# Reading a nanobody interface, one mutation at a time

Y113 is the most distinctive residue of this site: an aromatic side chain on a helix of the target, with L109, R112, V116 and R117 on the same helix. Next to this helix lie a strand and loop running from E94 to E103, which offer both greasy side chains and open backbone. Acidic D35 and D119 sit in loops nearby.

The target is a DUF1273 domain-containing protein from Bacillota. The binder is a nanobody, a single antibody domain that makes contact mostly through three loops, CDR1, CDR2 and CDR3. Residues are numbered sequentially along each chain shown. All structures and binding outcomes here are computed, not measured, and may be mistaken.

Target sequence: MRKTCALTGHRELSPDFDKNTLYDRLEEMIRSGCDRFLCGMAAGFDLAALECLVDLREKYRITLVACVPYLGQERGFPEPEKERYRRLMGMCDEKVILAGRYEAGCLLLRNRYMAVRADVVLAYCERGHGGTAYTVRYAQQHGVPVEFVKFHQKKED

Starting nanobody, the first parent sequence: EVQLVESGGGQVETGGSLRLSCQASGSTVPPYLMAWFRQRPGKEREFVATIIIIFGVITYGSSVKGRFTISRDNAKSTVYLQMNSLKPEDTAVYYCYANWKRGSSWGQGTQVTVSS

Predicted starting complex, target first:
């Protein structure tokens, strides 16, 4: 049975962030059976992962689903990120809009929606608090496996 | 294959009311979310209302909040849009949308025309 993977990660990427590592990790998810990816369209991890998935369409038939917490999500982005957002939105196969404007709790609502639709969550999560950590716990509480992507390897002297 | 069938469209005077319905057929499981969108003449399709069935959450577009009400029949995969205090700006084709854990569907649309 084909699987749905939900993406969750921080808006701020660590200095160790490596898009090639993310690409390889997403390819592993595809090879393990994921053919549908849910993206929350946030700056940082979400858009970087979505770019990798767009590139992976050259090799694989996958479905990209934008899960938009509210219309106008990109208004607060820096201008280059607004252009990036719009381009990537145009490349998604499906779009789900959860609210017509910003409302308290809409970001967490989007995260819960994604988690319950998923067969697996791929998380970039380096903290025990915040929206990404919440999404990881919510997925686990609902029996959805969570896998992690890490960009830092400690070298021993 | 799941199909969405809208009904209840028509012509009404400014200030009037209409009730749209949308029935999902071809699936015995409830959708995760049902929504209404509309396309006004010369405009792109825009969000009207959503009911996130699995969470019991309802949201509205700002131009319809307070005038439109989305609801559903708990025993059926049917969603309704009660449209009150209609304005000429509400003239549009109204589309039902639904999704499940895997997959989504659009209805073919129903015309609503509000005359002055």

Each candidate is compared with the parent sequence, meaning the best design so far. A candidate predicted to bind better becomes the new parent; otherwise the parent stays as it is.

## F55E

Binder residue F55 is in CDR2, where its ring packs against target L109, R112 and Y113. The mutation replaces this aromatic side chain with a negatively charged one. Is binding to the target enhanced by the F55E variant?

Result: No, it is predicted to be greatly diminished, and the parent sequence stays. The model no longer places E55 reliably against the target. A likely reason is the loss of a large aromatic surface that suits L109 and Y113.

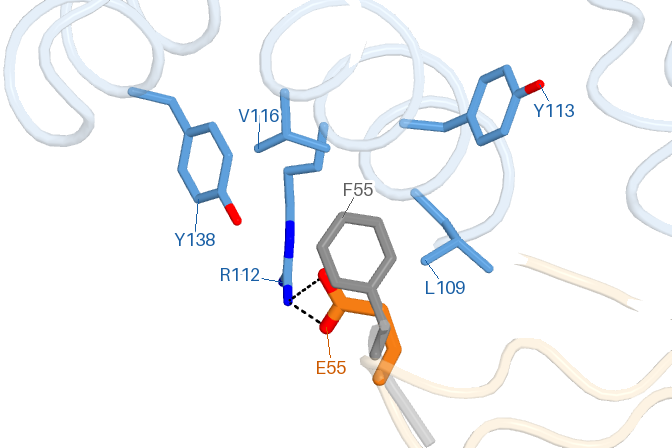
Close-up of F55E, with the old side chain in gray, the new one in orange, and target residues L109, R112, Y113, V116 and Y138 in blue. Only one of the repeated predictions is pictured each time, with dashes for its possible hydrogen bonds; the text counts only contacts that most of the models share.

## K101Q

Binder K101, in CDR3, packs against target R117 and also hydrogen-bonds to it through its own backbone. The mutation keeps a polar side chain of moderate length but removes the positive charge. What is the expected binding outcome of K101Q?

Result: Probably much diminished binding, so the parent sequence is kept. No dependable placement of Q101 emerges. The lost charge may matter, but the parent's contacts with R117 do not show why.

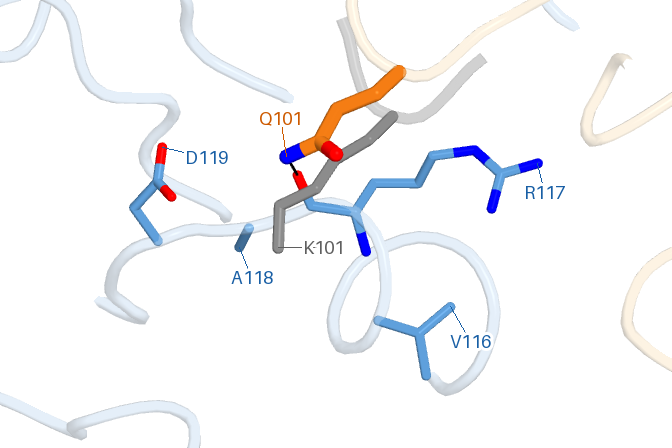
Close-up of K101Q with target residues V116, R117, A118 and D119.

## R102Y

Binder R102, in CDR3, forms a salt bridge with target D35, although it also lies close to the like-charged R36. The mutation exchanges the positive charge for an aromatic ring with a hydroxyl. Would R102Y disrupt binding to the target?

Result: Yes, binding is predicted to be disrupted, though not as severely as with the previous two candidates. The parent sequence stays. Y102 turns to target D119, packing on it and hydrogen-bonding with it. The new contacts probably do not repay the lost pairing of opposite charges with D35.

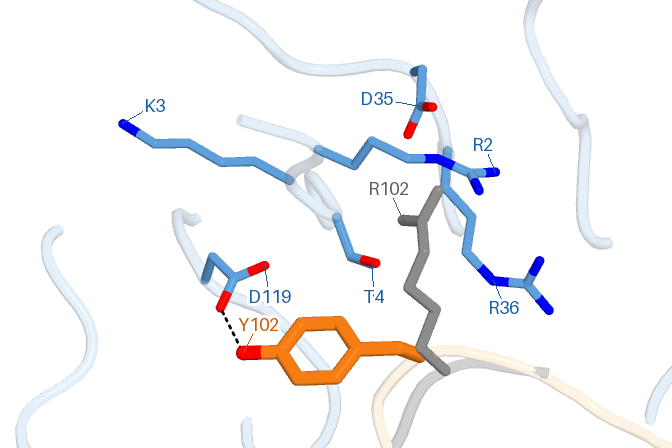
Close-up of R102Y with target residues R2, K3, T4, D35, R36 and D119.

## Y32W

Binder Y32, in CDR1, packs against V116 and R117 on the target helix. The mutation installs a larger aromatic side chain without the tyrosine hydroxyl. Does binding survive Y32W intact?

Result: No, it is predicted to weaken, and the parent sequence is retained. W32 still packs against V116 and R117, so the listed contacts do not explain the decline. At the least, a bigger ring brings no predicted benefit here.

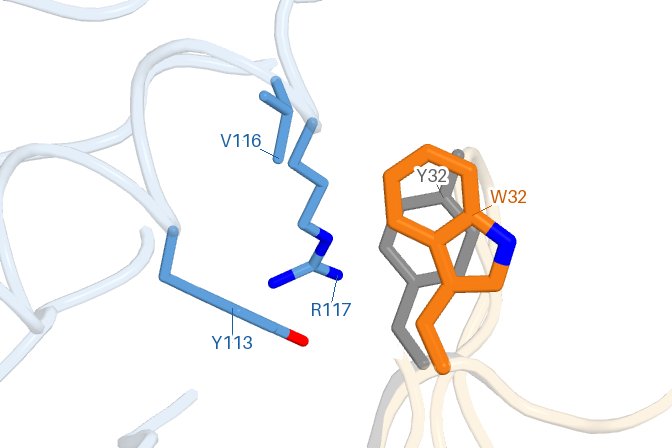
Close-up of Y32W with target residues Y113, V116 and R117.

## Y32I

The same CDR1 position is tested again, from the same parent. This mutation replaces the Y32 ring, which packs against target V116 and R117, with a smaller, purely greasy side chain. Where does the Y32I variant stand relative to the parent sequence in terms of binding the target?

Result: Level with it, by prediction, so the parent sequence does not change. I32 packs against target Y113 and R117, and small contact shifts appear elsewhere, including a new hydrogen bond from binder Y97 to target E94. The aromatic ring at position 32 therefore seems dispensable.

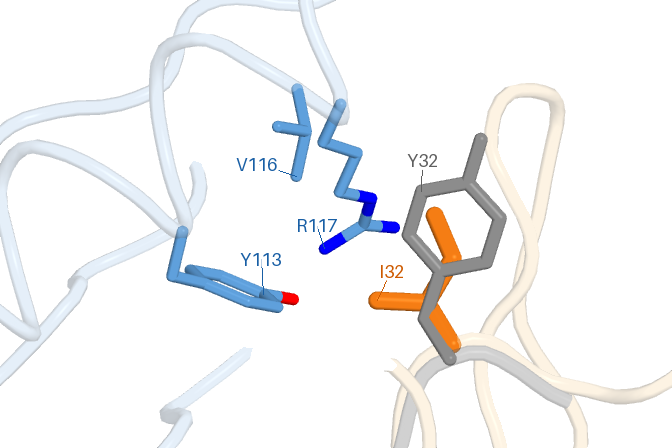
Close-up of Y32I with target residues Y113, V116 and R117.

## V57K

Binder V57, in CDR2, packs against target L109. The mutation swaps a short greasy side chain for a long one ending in a positive charge. Is binding to the target enhanced by the V57K variant?

Result: Yes, it is predicted to be enhanced, and V57K is carried forward in the new parent sequence. K57 still packs against L109 and adds a salt bridge with target E103. That pairing of opposite charges is the likeliest source of the gain. Nearby, the hydrogen bond from the T59 side chain moves from the backbone of L98 to that of G100.

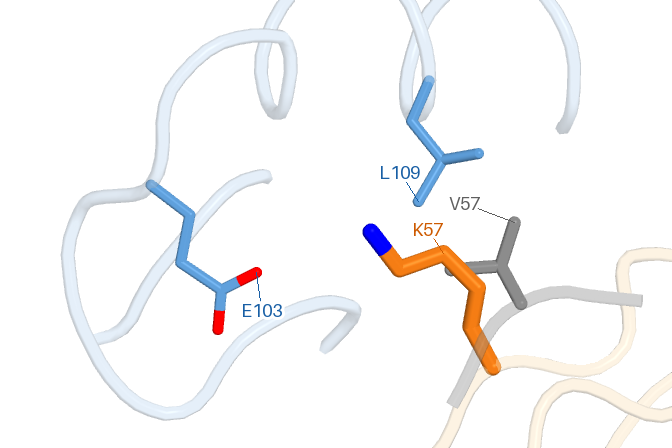
Close-up of V57K with target residues E103 and L109.

## S104G

Binder S104, near the end of CDR3, hydrogen-bonds to target E94. The mutation removes the side chain altogether. What is the expected binding outcome of S104G?

Result: Probably diminished binding, and the parent sequence remains. G104 has only marginal contact with E94. Binder K101 gains a salt bridge with target D119 but loses its hydrogen bond to the backbone of V116. Glycine both removes the hydroxyl and loosens the chain, and this candidate alone cannot separate those effects.

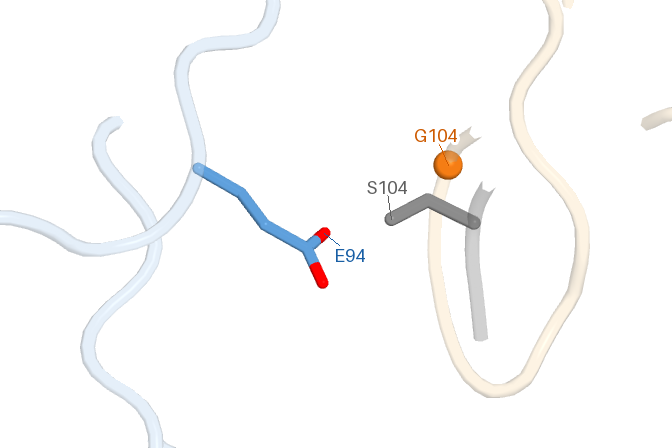
Close-up of S104G with target residue E94.

## I54R

Binder I54, in CDR2, lies at the fringe of the interface, just grazing target Y113 and V116. The mutation replaces its greasy side chain with a long, positively charged one. Would I54R disrupt binding to the target?

Result: Yes, binding is predicted to be severely disrupted, and the parent sequence stays. The model finds no trustworthy position for R54. A charged group probably fits poorly beside V116 and Y113, although I54's slight contact does not account for so large a loss.

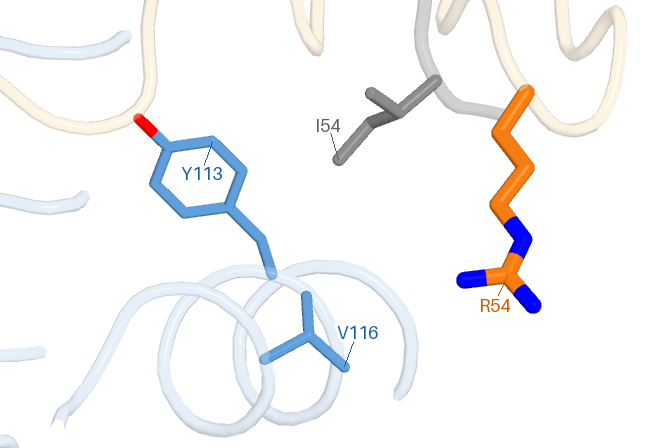
Close-up of I54R with target residues Y113 and V116.

## T59I

Binder T59, in CDR2, packs against target A99, while its side chain hydrogen-bonds to the backbone of G100. The mutation exchanges the hydroxyl-bearing side chain for a larger, wholly greasy one. Does binding survive T59I intact?

Result: No, it is predicted to weaken greatly, leaving the parent sequence in place. I59 packs against L98 and A99 but cannot hydrogen-bond to G100. The salt bridge between binder K57 and target E103 also disappears. Losing the hydroxyl is a probable cause, since extra greasy contact does not compensate.

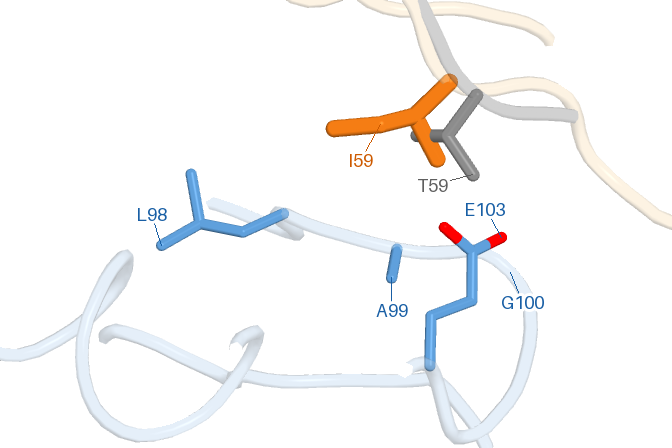
Close-up of T59I with target residues L98, A99, G100 and E103.

## W100T

Binder W100, in CDR3, reaches target R117 through a backbone hydrogen bond; its large ring makes no listed contact with the target. The mutation trades that ring for a small polar side chain. Where does the W100T variant stand relative to the parent sequence in terms of binding the target?

Result: Behind it, by prediction, so the parent sequence holds. T100 keeps the backbone hydrogen bond to R117, but contacts shift around it: N99 gains a hydrogen bond to R117, while K101 loses one to the backbone of V116. The ring may help hold the loop in shape, but the contacts do not settle this.

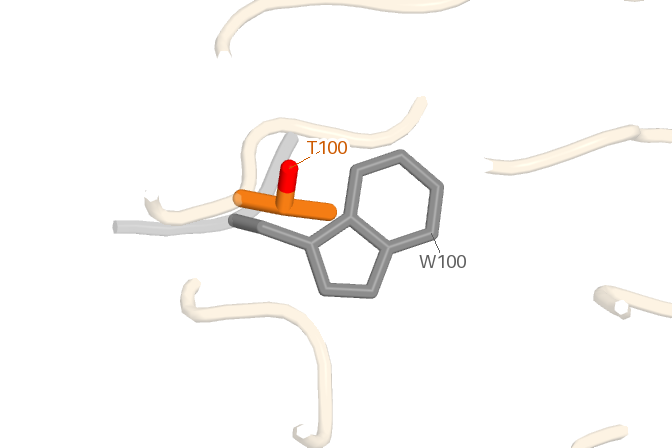
Close-up of W100T, with no target residue close enough to be drawn.

## S104A

This candidate returns to CDR3 position 104, where the parent's serine hydrogen-bonds to target E94. The mutation removes the hydroxyl but, unlike glycine, leaves a small side chain. Is binding to the target enhanced by the S104A variant?

Result: No, it is predicted to be essentially unaltered, and the parent sequence stays. A104 touches E94 only lightly. Because the hydrogen bond vanishes at no predicted cost, its loss alone probably does not explain the weaker S104G; glycine's added flexibility is a plausible contributor.

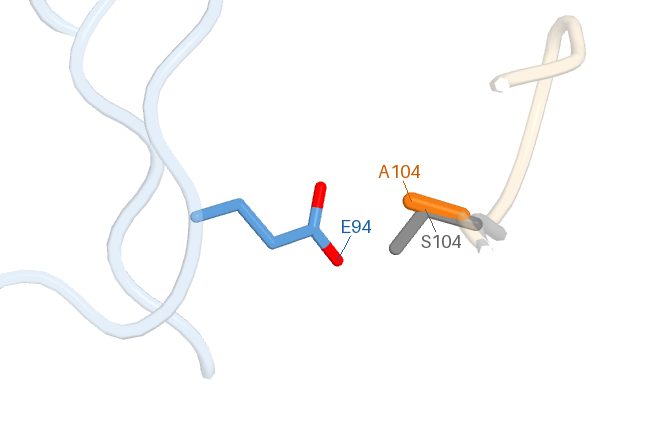
Close-up of S104A with target residue E94.

## I52F

Binder I52, in CDR2, packs against target L98. The mutation puts a larger aromatic side chain in its place. What is the expected binding outcome of I52F?

Result: Probably much diminished binding, so the parent sequence is unchanged. F52 actually touches more of the target, packing against L98, L109 and Y113. However, the K57 salt bridge with E103 is lost, and T59's hydrogen bond moves from the backbone of G100 to that of L98. The added bulk probably disturbs its neighbors.

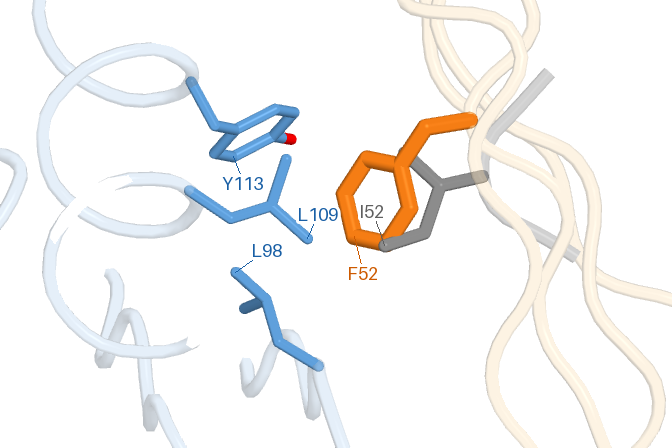
Close-up of I52F with target residues L98, L109 and Y113.

## F55V

Position 55 in CDR2 is revisited, with the parent's phenylalanine still packing against target L109, R112 and Y113. The mutation keeps a greasy side chain but makes it much smaller and removes the ring. Would F55V disrupt binding to the target?

Result: Yes, binding is predicted to be heavily disrupted, and the parent sequence remains. As with F55E, the new residue has no reliable placement. Greasiness alone therefore seems insufficient; the size or aromaticity of phenylalanine probably matters.

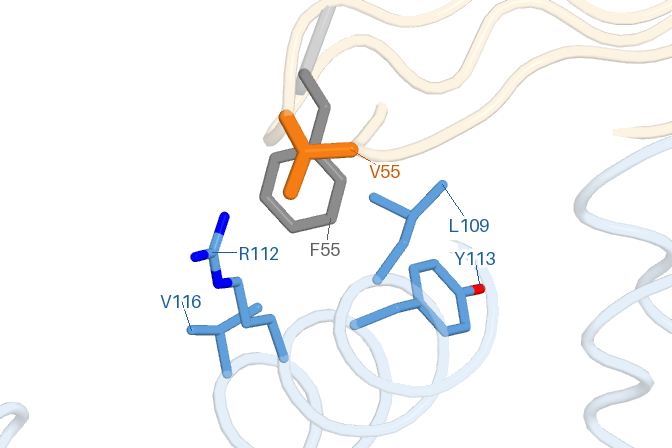
Close-up of F55V with target residues L109, R112, Y113 and V116.

## Y32G

CDR1 position 32 comes up once more. The parent's tyrosine packs against target V116 and R117, and this mutation deletes the side chain entirely. Does binding survive Y32G intact?

Result: Yes, and it is predicted to improve, so Y32G joins V57K in the new parent sequence. G32 has only faint contact with Y113 and R117. Elsewhere, binder I54 now packs against Y113, and R102 gains a hydrogen bond to target T4, while K101 loses its hydrogen bonds to V116 and R117. Removing the bulk may let neighboring residues settle better.

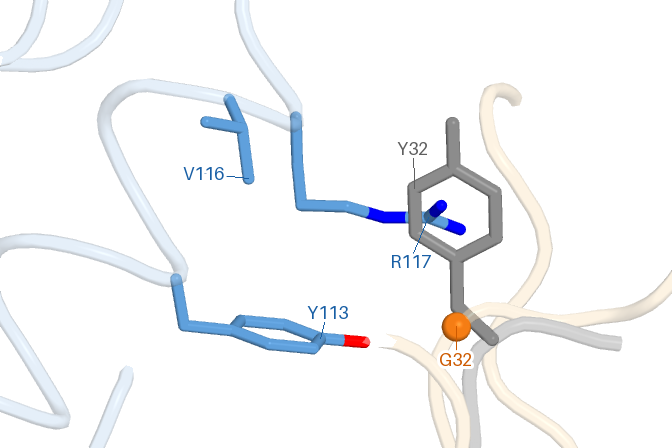
Close-up of Y32G with target residues Y113, V116 and R117.

## T59S

In the current parent, binder T59 packs against target A99, and its side chain hydrogen-bonds to the backbone of G100 and to E103. The mutation keeps the hydroxyl but trims away a methyl group. Where does the T59S variant stand relative to the parent sequence in terms of binding the target?

Result: Ahead of it, by prediction, and T59S is carried forward. S59 keeps all the same contacts, which fits the need for a hydroxyl suggested by T59I. Those contacts do not explain why serine should surpass threonine.

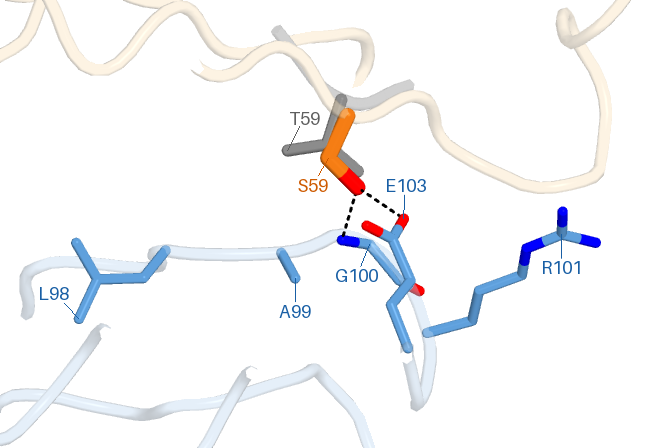
Close-up of T59S with target residues L98, A99, G100, R101 and E103.

## Y97I

Binder Y97, at the start of CDR3, only brushes target K95 and V96. The mutation replaces its aromatic, hydroxyl-bearing side chain with a smaller greasy one. Is binding to the target enhanced by the Y97I variant?

Result: No, it is predicted to be greatly diminished, and the parent sequence stays. I97 holds no lasting contact with the target. Such slight contact in the parent cannot explain so large a loss; the tyrosine may instead support the binder's own loop.

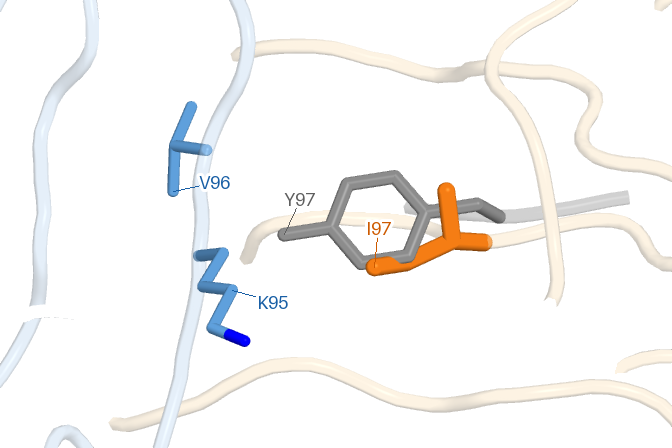
Close-up of Y97I with target residues K95 and V96.

## F55D

The parent's F55 still packs in CDR2 against target L109, R112 and Y113. This mutation introduces a short, negatively charged side chain near the positive charge of R112. What is the expected binding outcome of F55D?

Result: Probably diminished binding, so the parent sequence is kept. D55 does form a salt bridge with R112 and still packs against L109, but contact with Y113 is gone. The charge pairing probably fails to replace the aromatic packing.

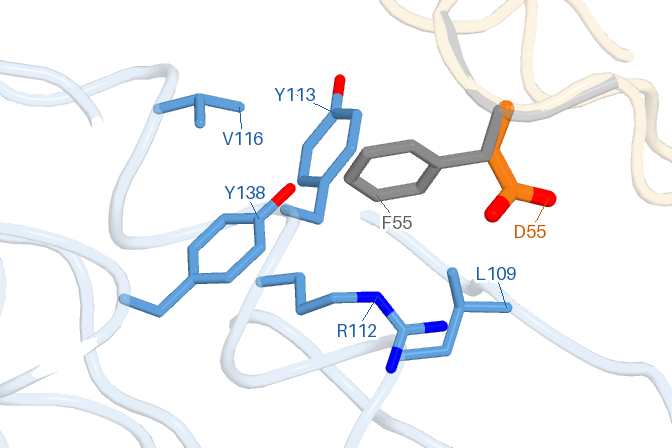
Close-up of F55D with target residues L109, R112, Y113, V116 and Y138.

## I58T

Binder I58, in CDR2, makes only glancing contact with target E103. The mutation replaces a greasy side chain with a smaller one bearing a hydroxyl. Would I58T disrupt binding to the target?

Result: No, binding is predicted to be undisturbed, and the parent sequence stays. T58 touches E103 just as lightly, consistent with a position that contributes little directly.

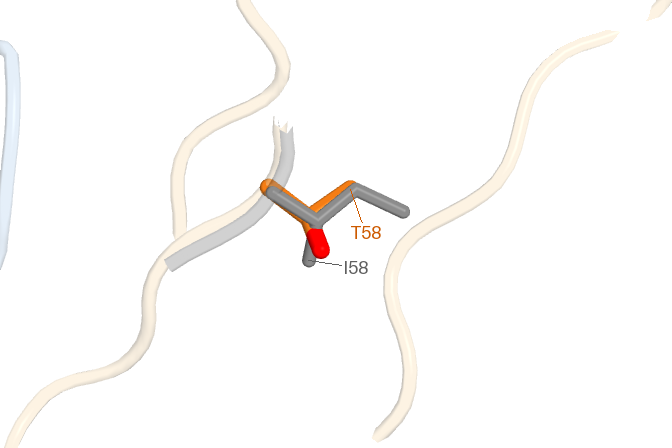
Close-up of I58T, with no target residue close enough to be drawn.

## The best design

The overall best design is the last parent sequence, which carries Y32G/V57K/T59S. It is predicted to bind far better than the starting nanobody.

Final nanobody: EVQLVESGGGQVETGGSLRLSCQASGSTVPPGLMAWFRQRPGKEREFVATIIIIFGKISYGSSVKGRFTISRDNAKSTVYLQMNSLKPEDTAVYYCYANWKRGSSWGQGTQVTVSS

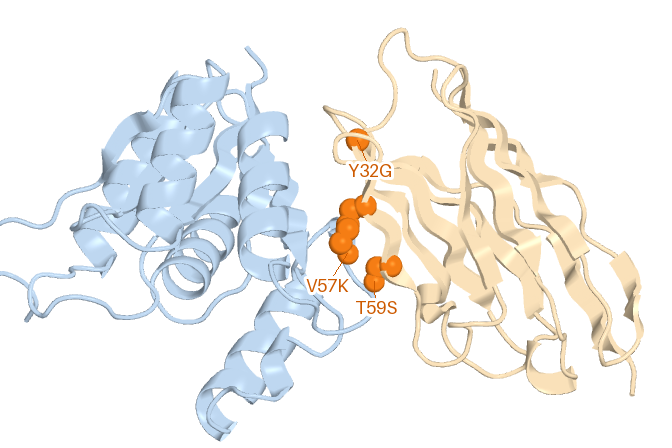
The whole final complex, with the target in pale blue, the binder in pale orange, and side chains that differ from the start shown as orange spheres.

## What this target wants from a binder

The predictions favor a large aromatic side chain at binder position 55, against target L109, R112 and Y113. Glutamate, valine and aspartate all fall short there, even though aspartate pairs with R112. Nearby, isoleucine is favored over phenylalanine at 52 and over arginine at 54.

Opposite charges appear useful where the target offers acids. Lysine at 57 meets E103, and arginine at 102 meets D35. Lysine at 101 is also favored over glutamine, though the reason is less clear.

Position 59 favors a small side chain with a hydroxyl, close to A99, G100 and E103; a bulky greasy one is best avoided. At 104, serine and alanine look equivalent, while glycine is disfavored. At 32, the predictions favor no side chain at all: isoleucine matches tyrosine, and tryptophan does worse.

Tyrosine at 97 and tryptophan at 100 are worth keeping, even though their side chains show little direct contact with the target. Position 58 appears tolerant of the one change tried. The broader lesson is that more contacts do not guarantee better predicted binding: size, charge and the effect on neighboring residues need to be weighed together.